Side-chain replacements in a minibinder for 2-amino-thiazoline-4-carboxylic acid hydrolase

The starting design is a 73-residue, four-helix minibinder set against a largely helical face of 2-amino-thiazoline-4-carboxylic acid hydrolase from Desulfobacteraceae. Structures and outcomes alike are computed rather than measured, with every verdict on binding drawn from a predicted interface.

Target sequence, possibly one domain of the enzyme: MKIDLIEQRVIEACALVPVIRAFGEKIGIDAAKALVQKTHEASSHQYGAACAEQLGSNSMADLAQIVRGWANGGALEEEIIELTSRTYAFNVVRCRYAERYHELGLGEFGYCLSCCRDEPFVKGFNKNIRFQRDQTIMEGASHCDFRFTLEPGS

Starting binder: SAEEFLILIAVLFGGYPDDIDEKELKKLFNELNFDKKEVRKAIKYLEEKKKDLDPIQKKRVDKIIEGFKELLN

Backbone model:
Amino acid sequence: MKIDLIEQRVIEACALVPVIRAFGEKIGIDAAKALVQKTHEASSHQYGAACAEQLGSNSMADLAQIVRGWANGGALEEEIIELTSRTYAFNVVRCRYAERYHELGLGEFGYCLSCCRDEPFVKGFNKNIRFQRDQTIMEGASHCDFRFTLEPGS
Amino acid sequence: SAEEFLILIAVLFGGYPDDIDEKELKKLFNELNFDKKEVRKAIKYLEEKKKDLDPIQKKRVDKIIEGFKELLN
């Protein structure tokens, strides 16, 4: 049986958080979170590059298909604004990653466990796609405002 | 050992951070105090969820559970 990404993230979080808290007692919780975030940013960038290599292409349409997979199993409720060869825009209006983290008492770690991965993934996938997101549900906003733009020189 | 457990956790997350070498990370890990209540909660959840994993991931989770159980002793 394959497992949805949200279930994978929750399993990872449950294994990680005791370690993060123990590091936090030694080096401070903000430093421990920053360490985790650095690790996830690096691995997510590598994963984005690997996805592009595996596909043999890195178009906006390719990115949109992968990004839609983040919602598998109903993990995200999205409002699509636009999808063209150069622009992809949507809002996330419900994030079950955030809900699952909060139910487990892990809400303060949600950004370094999940949201921080998004921009590095896109940069690894296609360095010419600009990622912009000014707010997240994980951080307390009403929605996440995902905006991707293919920059000139692609 | 605790060192092996830390290395396994780091591999799960895609490698070591660039600004801490493996030797320093092992030293830091040996000084940690784990919250036993949080460790027990993690074990319980991982035991429940491992049933849904493929054989490779199940073996990795079993090693994590074993490492956490050693921390309780």

The binder's Leu32 and Phe34 lie against a nonpolar stretch spanning target Pro18, Val19, Ala22 and Phe23. Its Tyr45, Leu46 and Phe68 cover the neighbouring patch around target Ile11, Cys14 and Ala15, while Phe13 reaches target Leu16 and His40. Each round makes replacements in the current lead, the best binder so far, and is compared with it. Residues belong to the binder unless marked as the target's.

Problem 1. What follows from Phe34 to Ile, in a loop, with Phe68 to Leu, in helix 4?

Solution. Predicted binding is reduced, and the starting design stays. Phe34 covers target Pro18, Val19 and Ala22, and Phe68 meets target Ala15 and Pro18. Losing both rings may leave too little nonpolar cover, but the variant has no reliable placement to inspect.

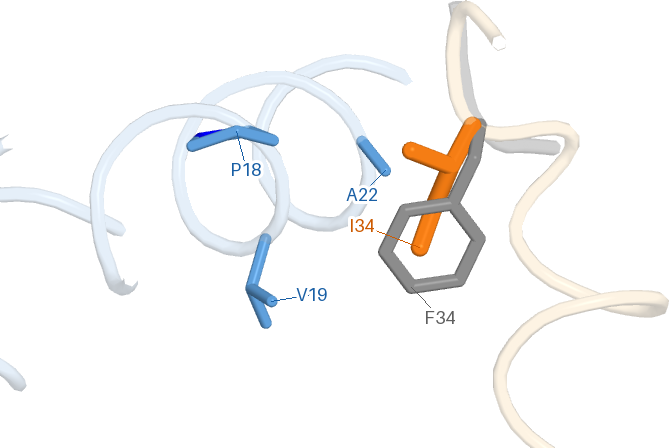
Phe34 to Ile beside target Pro18, Val19 and Ala22, with the old side chain gray, the new one orange and target residues blue. The close-ups each come from a single predicted structure, whose polar contacts are dashed; the text counts only contacts that most of the models share.

Problem 2. How does the design respond to Leu46 to Ile, in helix 3, and Leu71 to Ile, in helix 4?

Solution. The pair is predicted to be helpful, and both enter the current lead. Leu46 touches target Ala15, whereas Ile46 also reaches target Cys14, perhaps because its branching suits this patch. Position 71 makes no lasting contact either way. Elsewhere, Phe5 gains target Ile20, Leu35 and Val36, Asp19 loses its salt bridge to target Lys38, and Lys49 leaves the like charge of target Arg100. The gain cannot be assigned to one replacement.

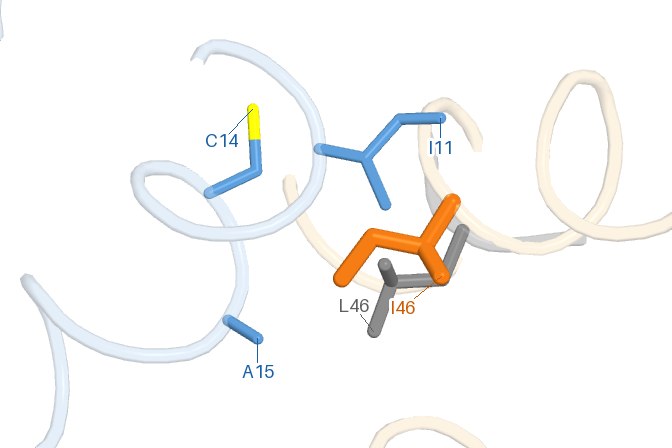
Leu46 to Ile beside target Ile11, Cys14 and Ala15.

Problem 3. What about Leu8 to Phe, in helix 1, with Glu38 to Ser, in helix 3?

Solution. Predicted binding is greatly reduced, with no dependable docking. Leu8 only grazes target Val19, but Glu38 rests on target Pro18 and forms a salt bridge with target Arg21. Short, neutral serine cannot supply that charge pair, which may contribute.

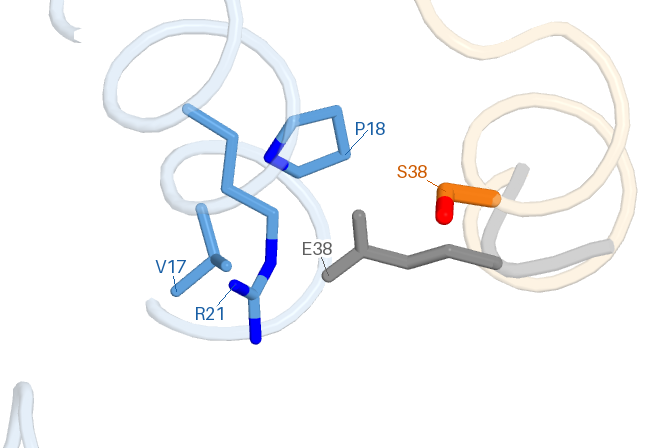
Glu38 to Ser near target Val17, Pro18 and Arg21.

Problem 4. What comes of Glu31 to Asp, in helix 2, and Leu53 to Lys, in a loop?

Solution. This round is predicted to be very harmful. Glu31 just brushes target Lys26, while Leu53 lies against target Gln8 and Ile11. A charge beside that nonpolar isoleucine could be costly, though the variant's position is too uncertain to tell.

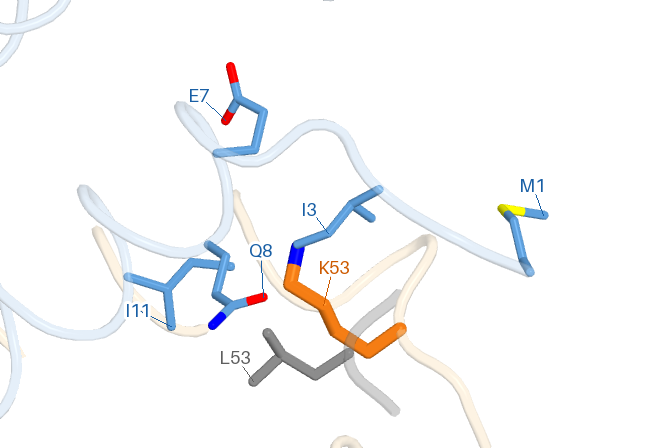
Leu53 to Lys, overlaid on the earlier pose, near target Ile3, Gln8 and Ile11.

Problem 5. How do the loop replacements Leu32 to Arg and Leu53 to Tyr fare?

Solution. Predicted binding falls sharply, and no trustworthy complex emerges. Leu32 nestles against target Ala22, Phe23 and Lys26, so arginine would bring a positive charge to a greasy patch beside a lysine. Tyrosine may also fit poorly where Leu53 meets target Gln8 and Ile11.

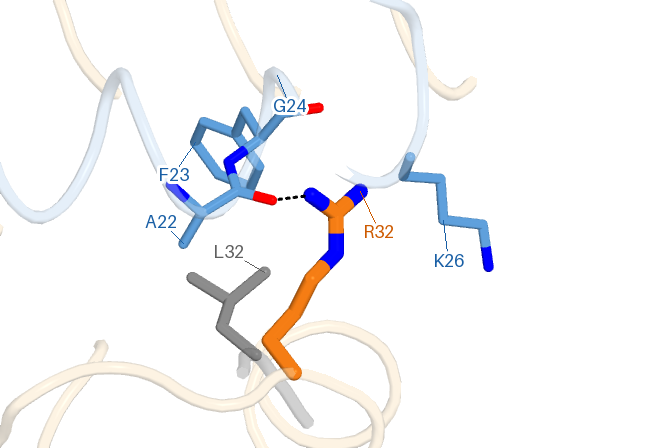
Leu32 to Arg beside target Ala22, Phe23 and Lys26.

Problem 6. What is the effect of Ser1 to Gly, at the binder's amino end, with Leu32 to Phe?

Solution. A large reduction in binding is predicted, without a settled binding mode. Ser1 hardly meets target Phe23, making position 32 the likelier cause. Phenylalanine remains nonpolar, but its rigid ring may not fit against target Ala22 and Phe23.

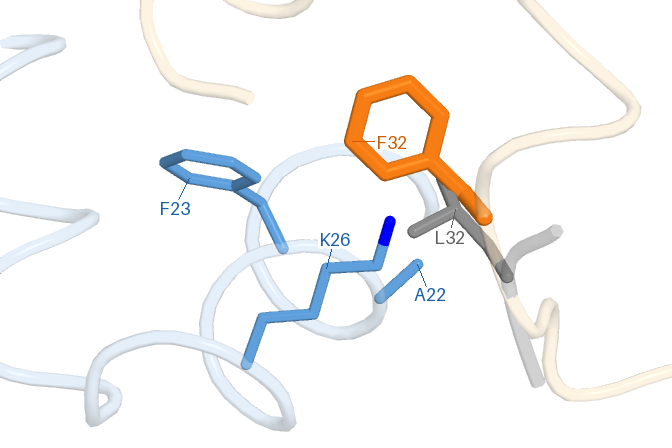
Leu32 to Phe beside target Ala22, Phe23 and Lys26.

Problem 7. What if Leu32 to Phe is paired with Leu6 to Ile, in helix 1?

Solution. The combination is predicted to be very harmful and cannot be placed reliably. Leu6 touches target Leu35, a contact that different branching could disturb. Still, two setbacks sharing Phe32 strengthen the suspicion against the ring.

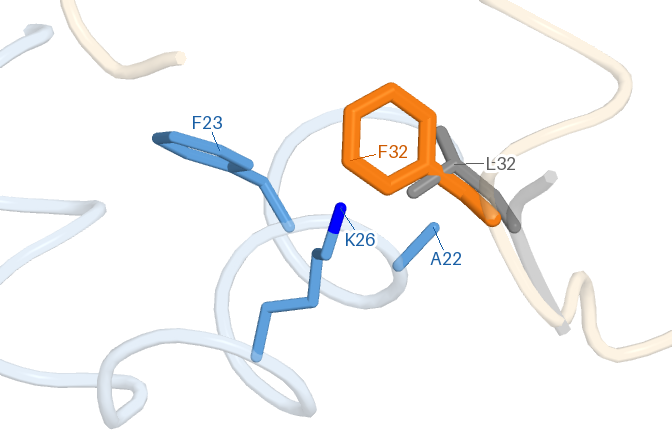
Leu32 to Phe in this pairing, with target Ala22, Phe23 and Lys26.

Problem 8. Where do Leu28 to Glu, in helix 2, and Leu32 to Asp take the design?

Solution. Predicted binding is much reduced, and the docking is uncertain. Leu28 has no persistent target contact in the current lead. Asp32 might seem a partner for target Lys26, but it would also put a water-loving carboxylate against target Ala22 and Phe23, plausibly the greater cost.

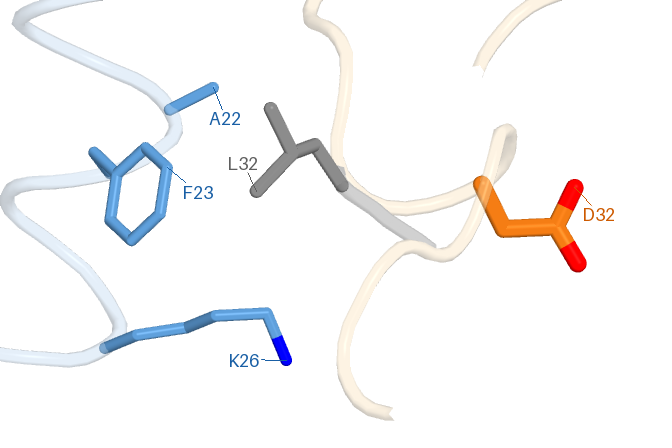
Leu32 to Asp, overlaid on the earlier pose, near target Ala22, Phe23 and Lys26.

Problem 9. What results from Leu32 to Val together with Phe68 to Leu?

Solution. Predicted binding is greatly improved, and both join the current lead. Val32 retains target Ala22, Phe23 and Lys26, while position 68 moves from target Pro18 and Val19 to target Ala15. The binder shifts: Leu12 gains target Glu12 and Ala15, Phe13 gains target Thr39, and Phe5 gives up its contacts from round 2. Two smaller nonpolar side chains may allow better seating, though their shares cannot be separated. Leu68 also appeared in round 1, so its value may depend on its neighbours.

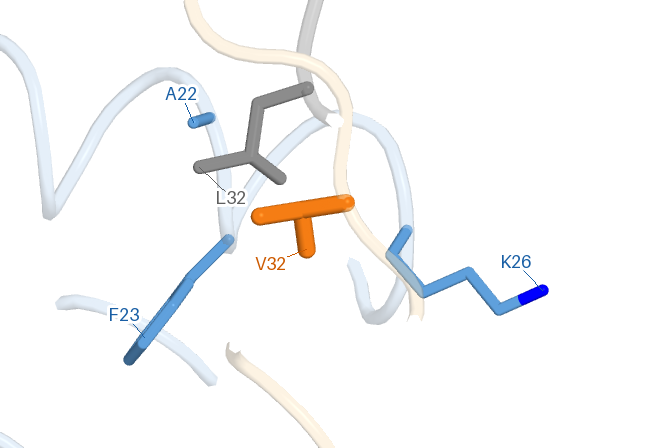
Leu32 to Val beside target Ala22, Phe23 and Lys26.

Problem 10. How do Phe13 to Asn, in helix 1, and Leu28 to Ile affect the design?

Solution. They are predicted to be harmful. Phe13 spans target Leu16, Thr39 and His40, whereas small, polar Asn13 only skims the histidine. Ile28 keeps target Phe23 and Ile27 but loses target Lys26, which now forms a salt bridge with Glu31. That apparently cannot offset the lost packing and the loss of Asp18's hydrogen bond to target Gln46.

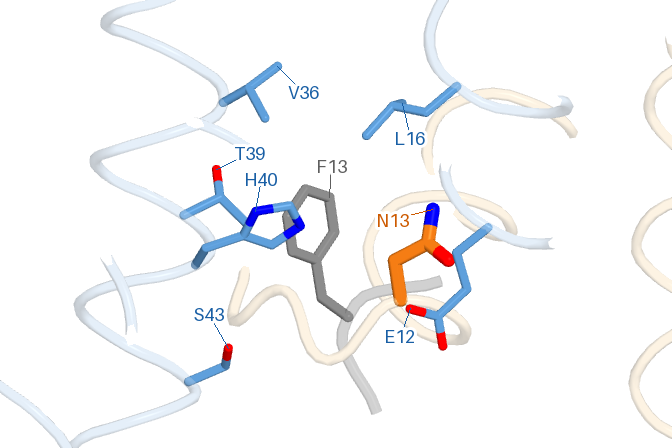
Phe13 to Asn near target Leu16, Thr39 and His40.

Problem 11. What happens with Phe34 to Ile and, in helix 4, Gln57 to Asn?

Solution. Predicted binding is reduced. Position 34 keeps target Ala22 but trades target Val19 for Pro18, while position 57 still touches target Ile3. Asp18's hydrogen bond disappears. Together with round 1, this suggests that isoleucine covers the patch less well than a broad ring.

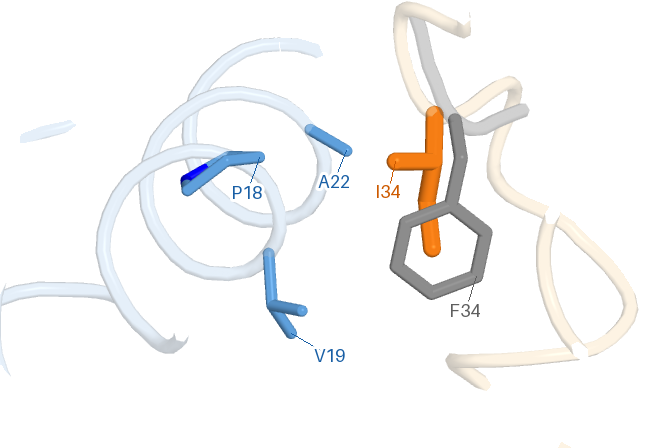
Phe34 to Ile beside target Pro18, Val19 and Ala22.

Problem 12. How do Leu12 to Thr, in helix 1, and Lys49 to Tyr, in helix 3, work out?

Solution. The pair is predicted to be very harmful. Tyr49 looks attractive: it keeps target Ile11, removes the like-charge encounter with target Arg100 seen in the current lead, and hydrogen bonds to that arginine and target Glu7. Ile20 also gains target Leu35. However, Thr12 loses target Glu12 and Ala15, keeping only Leu16, Val61 leaves target Ile11, and Asp18's bond goes. The lost packing may outweigh the new polar contacts.

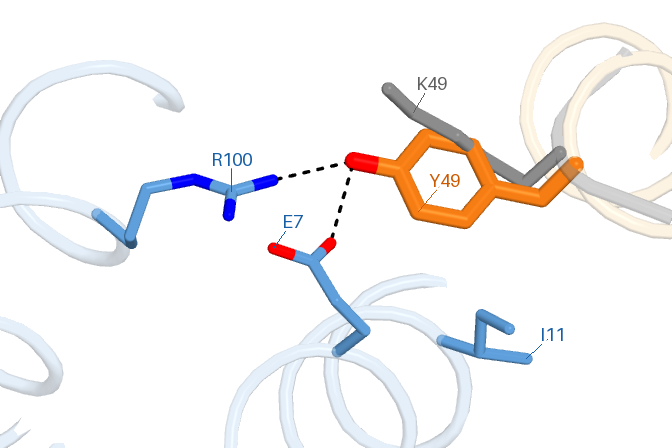
Lys49 to Tyr near target Glu7, Ile11 and Arg100.

Problem 13. What follows Leu25 to Phe, in helix 2, with Glu38 to Val?

Solution. Predicted binding drops steeply, leaving no credible placement. Leu25 only lightly touches target Phe23 and Leu35. Valine, like serine in round 3, cannot form Glu38's salt bridge to target Arg21, so both rounds point toward needing that charge.

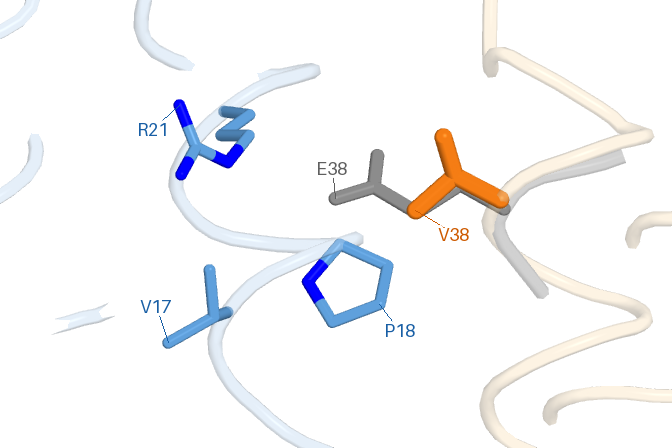
Glu38 to Val near target Val17, Pro18 and Arg21.

Problem 14. What do the loop replacements Val32 to Ile and Asp54 to Ile do?

Solution. A large loss of binding is predicted, and the arrangement is unresolved. Asp54 scarcely reaches target Met1 and Lys2, while Val32 sits against target Ala22, Phe23 and Lys26. Isoleucine adds just one carbon there, and the contacts do not explain so large an effect.

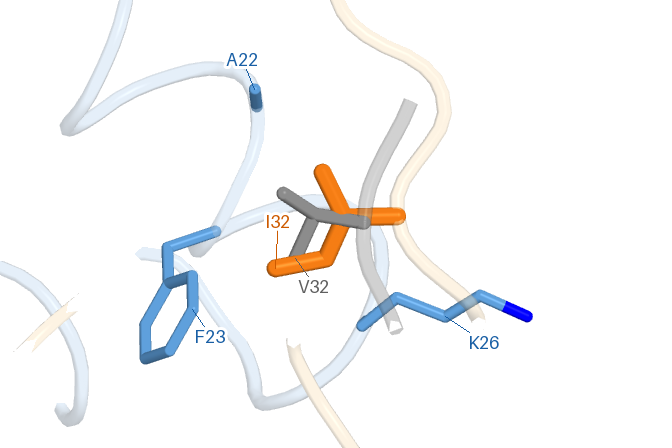
Val32 to Ile beside target Ala22, Phe23 and Lys26.

Problem 15. What is the outcome of Leu12 to Phe with Phe34 to Leu?

Solution. This exchange is predicted to be very harmful. Phe12 keeps target Glu12 and Leu16 but loses Ala15, as threonine did. Leu34 retains target Val19 and Ala22, though probably with less surface than the ring. Asp18's bond is also lost. Poorer shape matching is plausible at either site.

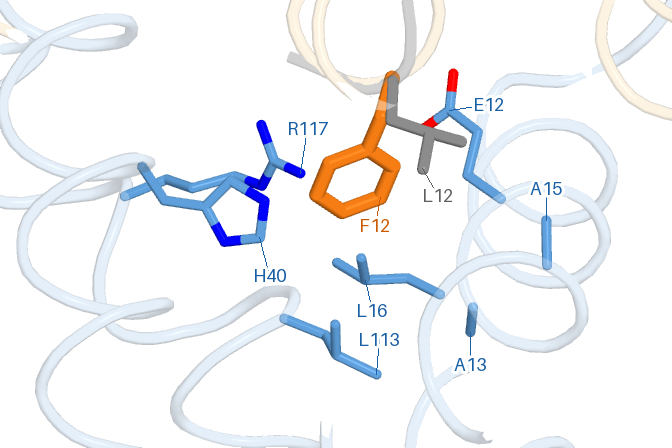
Leu12 to Phe near target Glu12, Ala15, Leu16 and His40.

Problem 16. How does Val32 to Ile behave alongside Leu68 to Trp?

Solution. Predicted binding is greatly reduced. Ile32 holds only target Ala22, losing Phe23 and Lys26. Trp68 leaves target Ala15 for Pro18 and Val19, where Phe68 once sat. Phe34 gains target Pro18 and Leu53 gains target Ile11, but Leu12 loses target Glu12 and Ala15, and Asp18's bond breaks. The added bulk seems to undo the seating from round 9.

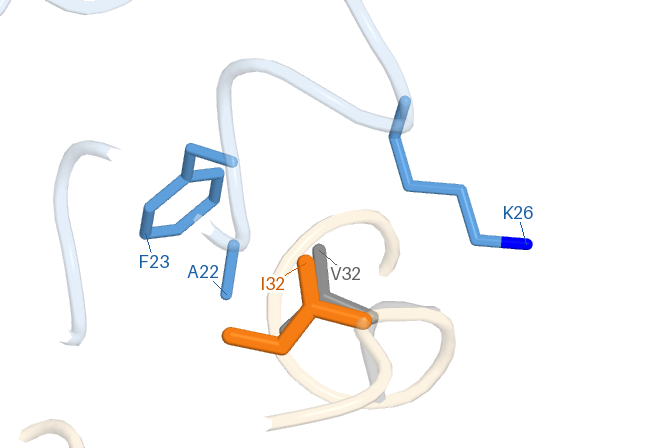
Val32 to Ile in this pairing, with target Ala22, Phe23 and Lys26.

Problem 17. What comes from combining Leu28 to Ile with Phe34 to Val?

Solution. Together they are predicted to be very harmful. Ile28 keeps target Phe23 but loses Lys26 and Ile27, and Val34 trades target Val19 for Pro18. Phe29 picks up target Phe23, yet both the Glu38 salt bridge and Asp18's bond vanish. These side chains, branched close to the backbone, may lack the necessary reach.

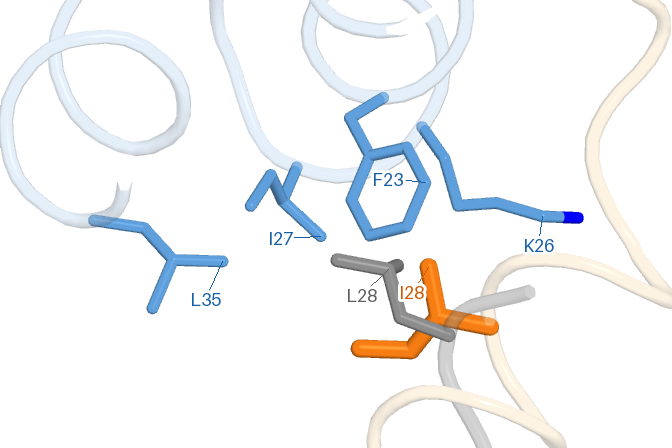
Leu28 to Ile near target Phe23, Lys26, Ile27 and Leu35.

Problem 18. What about Glu31 to Gln with Arg60 to Asn, in helix 4?

Solution. Predicted binding is reduced. Gln31 still lies against target Lys26, but Asn60 cannot replace Arg60's salt bridge to target Glu12 and makes no lasting contact. Pro17 loses target Ala42, Tyr45 loses target Leu104, and Asp18's bond goes. The missing charge pair is a likely contributor.

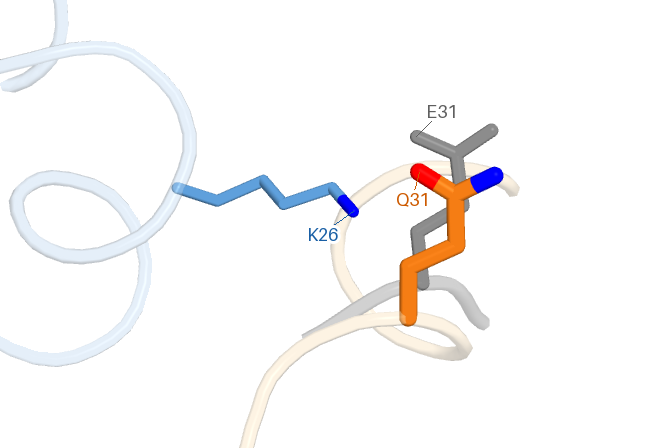
Glu31 to Gln beside target Lys26.

The best design overall comes from round 9 and carries Leu32 to Val, Leu46 to Ile, Phe68 to Leu and Leu71 to Ile. Its modelled interface is confident, and its predicted binding is greatly improved over the start.

Final binder: SAEEFLILIAVLFGGYPDDIDEKELKKLFNEVNFDKKEVRKAIKYIEEKKKDLDPIQKKRVDKIIEGLKEILN

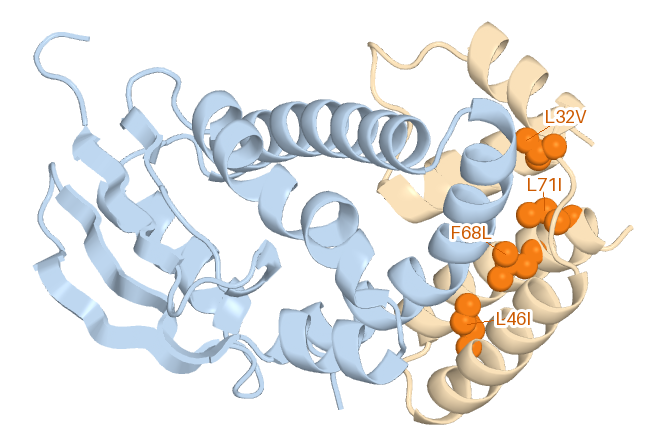
The whole final complex, with the target pale blue, the binder pale orange and side chains that differ from the start as orange spheres.

Because replacements come in pairs, preferences at single positions remain inferences. The predictions favor closely fitted nonpolar cover along the target helix running from Ile11 to Lys26: Ile46 and Leu68 around target Ala15, Leu12 reaching target Ala15 and Leu16, Phe34 over target Val19 and Ala22, and Val32 and Leu28 around target Phe23. A ring at position 13 extends that cover to target Thr39 and His40.

Around this core, they favor an acid at position 38 for target Arg21, a long basic side chain at 60 for target Glu12, and a seating that preserves Asp18's hydrogen bond to target Gln46. They argue against charge, rings or isoleucine at 32, smaller side chains at 13 and 34, threonine or phenylalanine at 12, tryptophan at 68, and gaining polar contacts at the expense of nonpolar packing.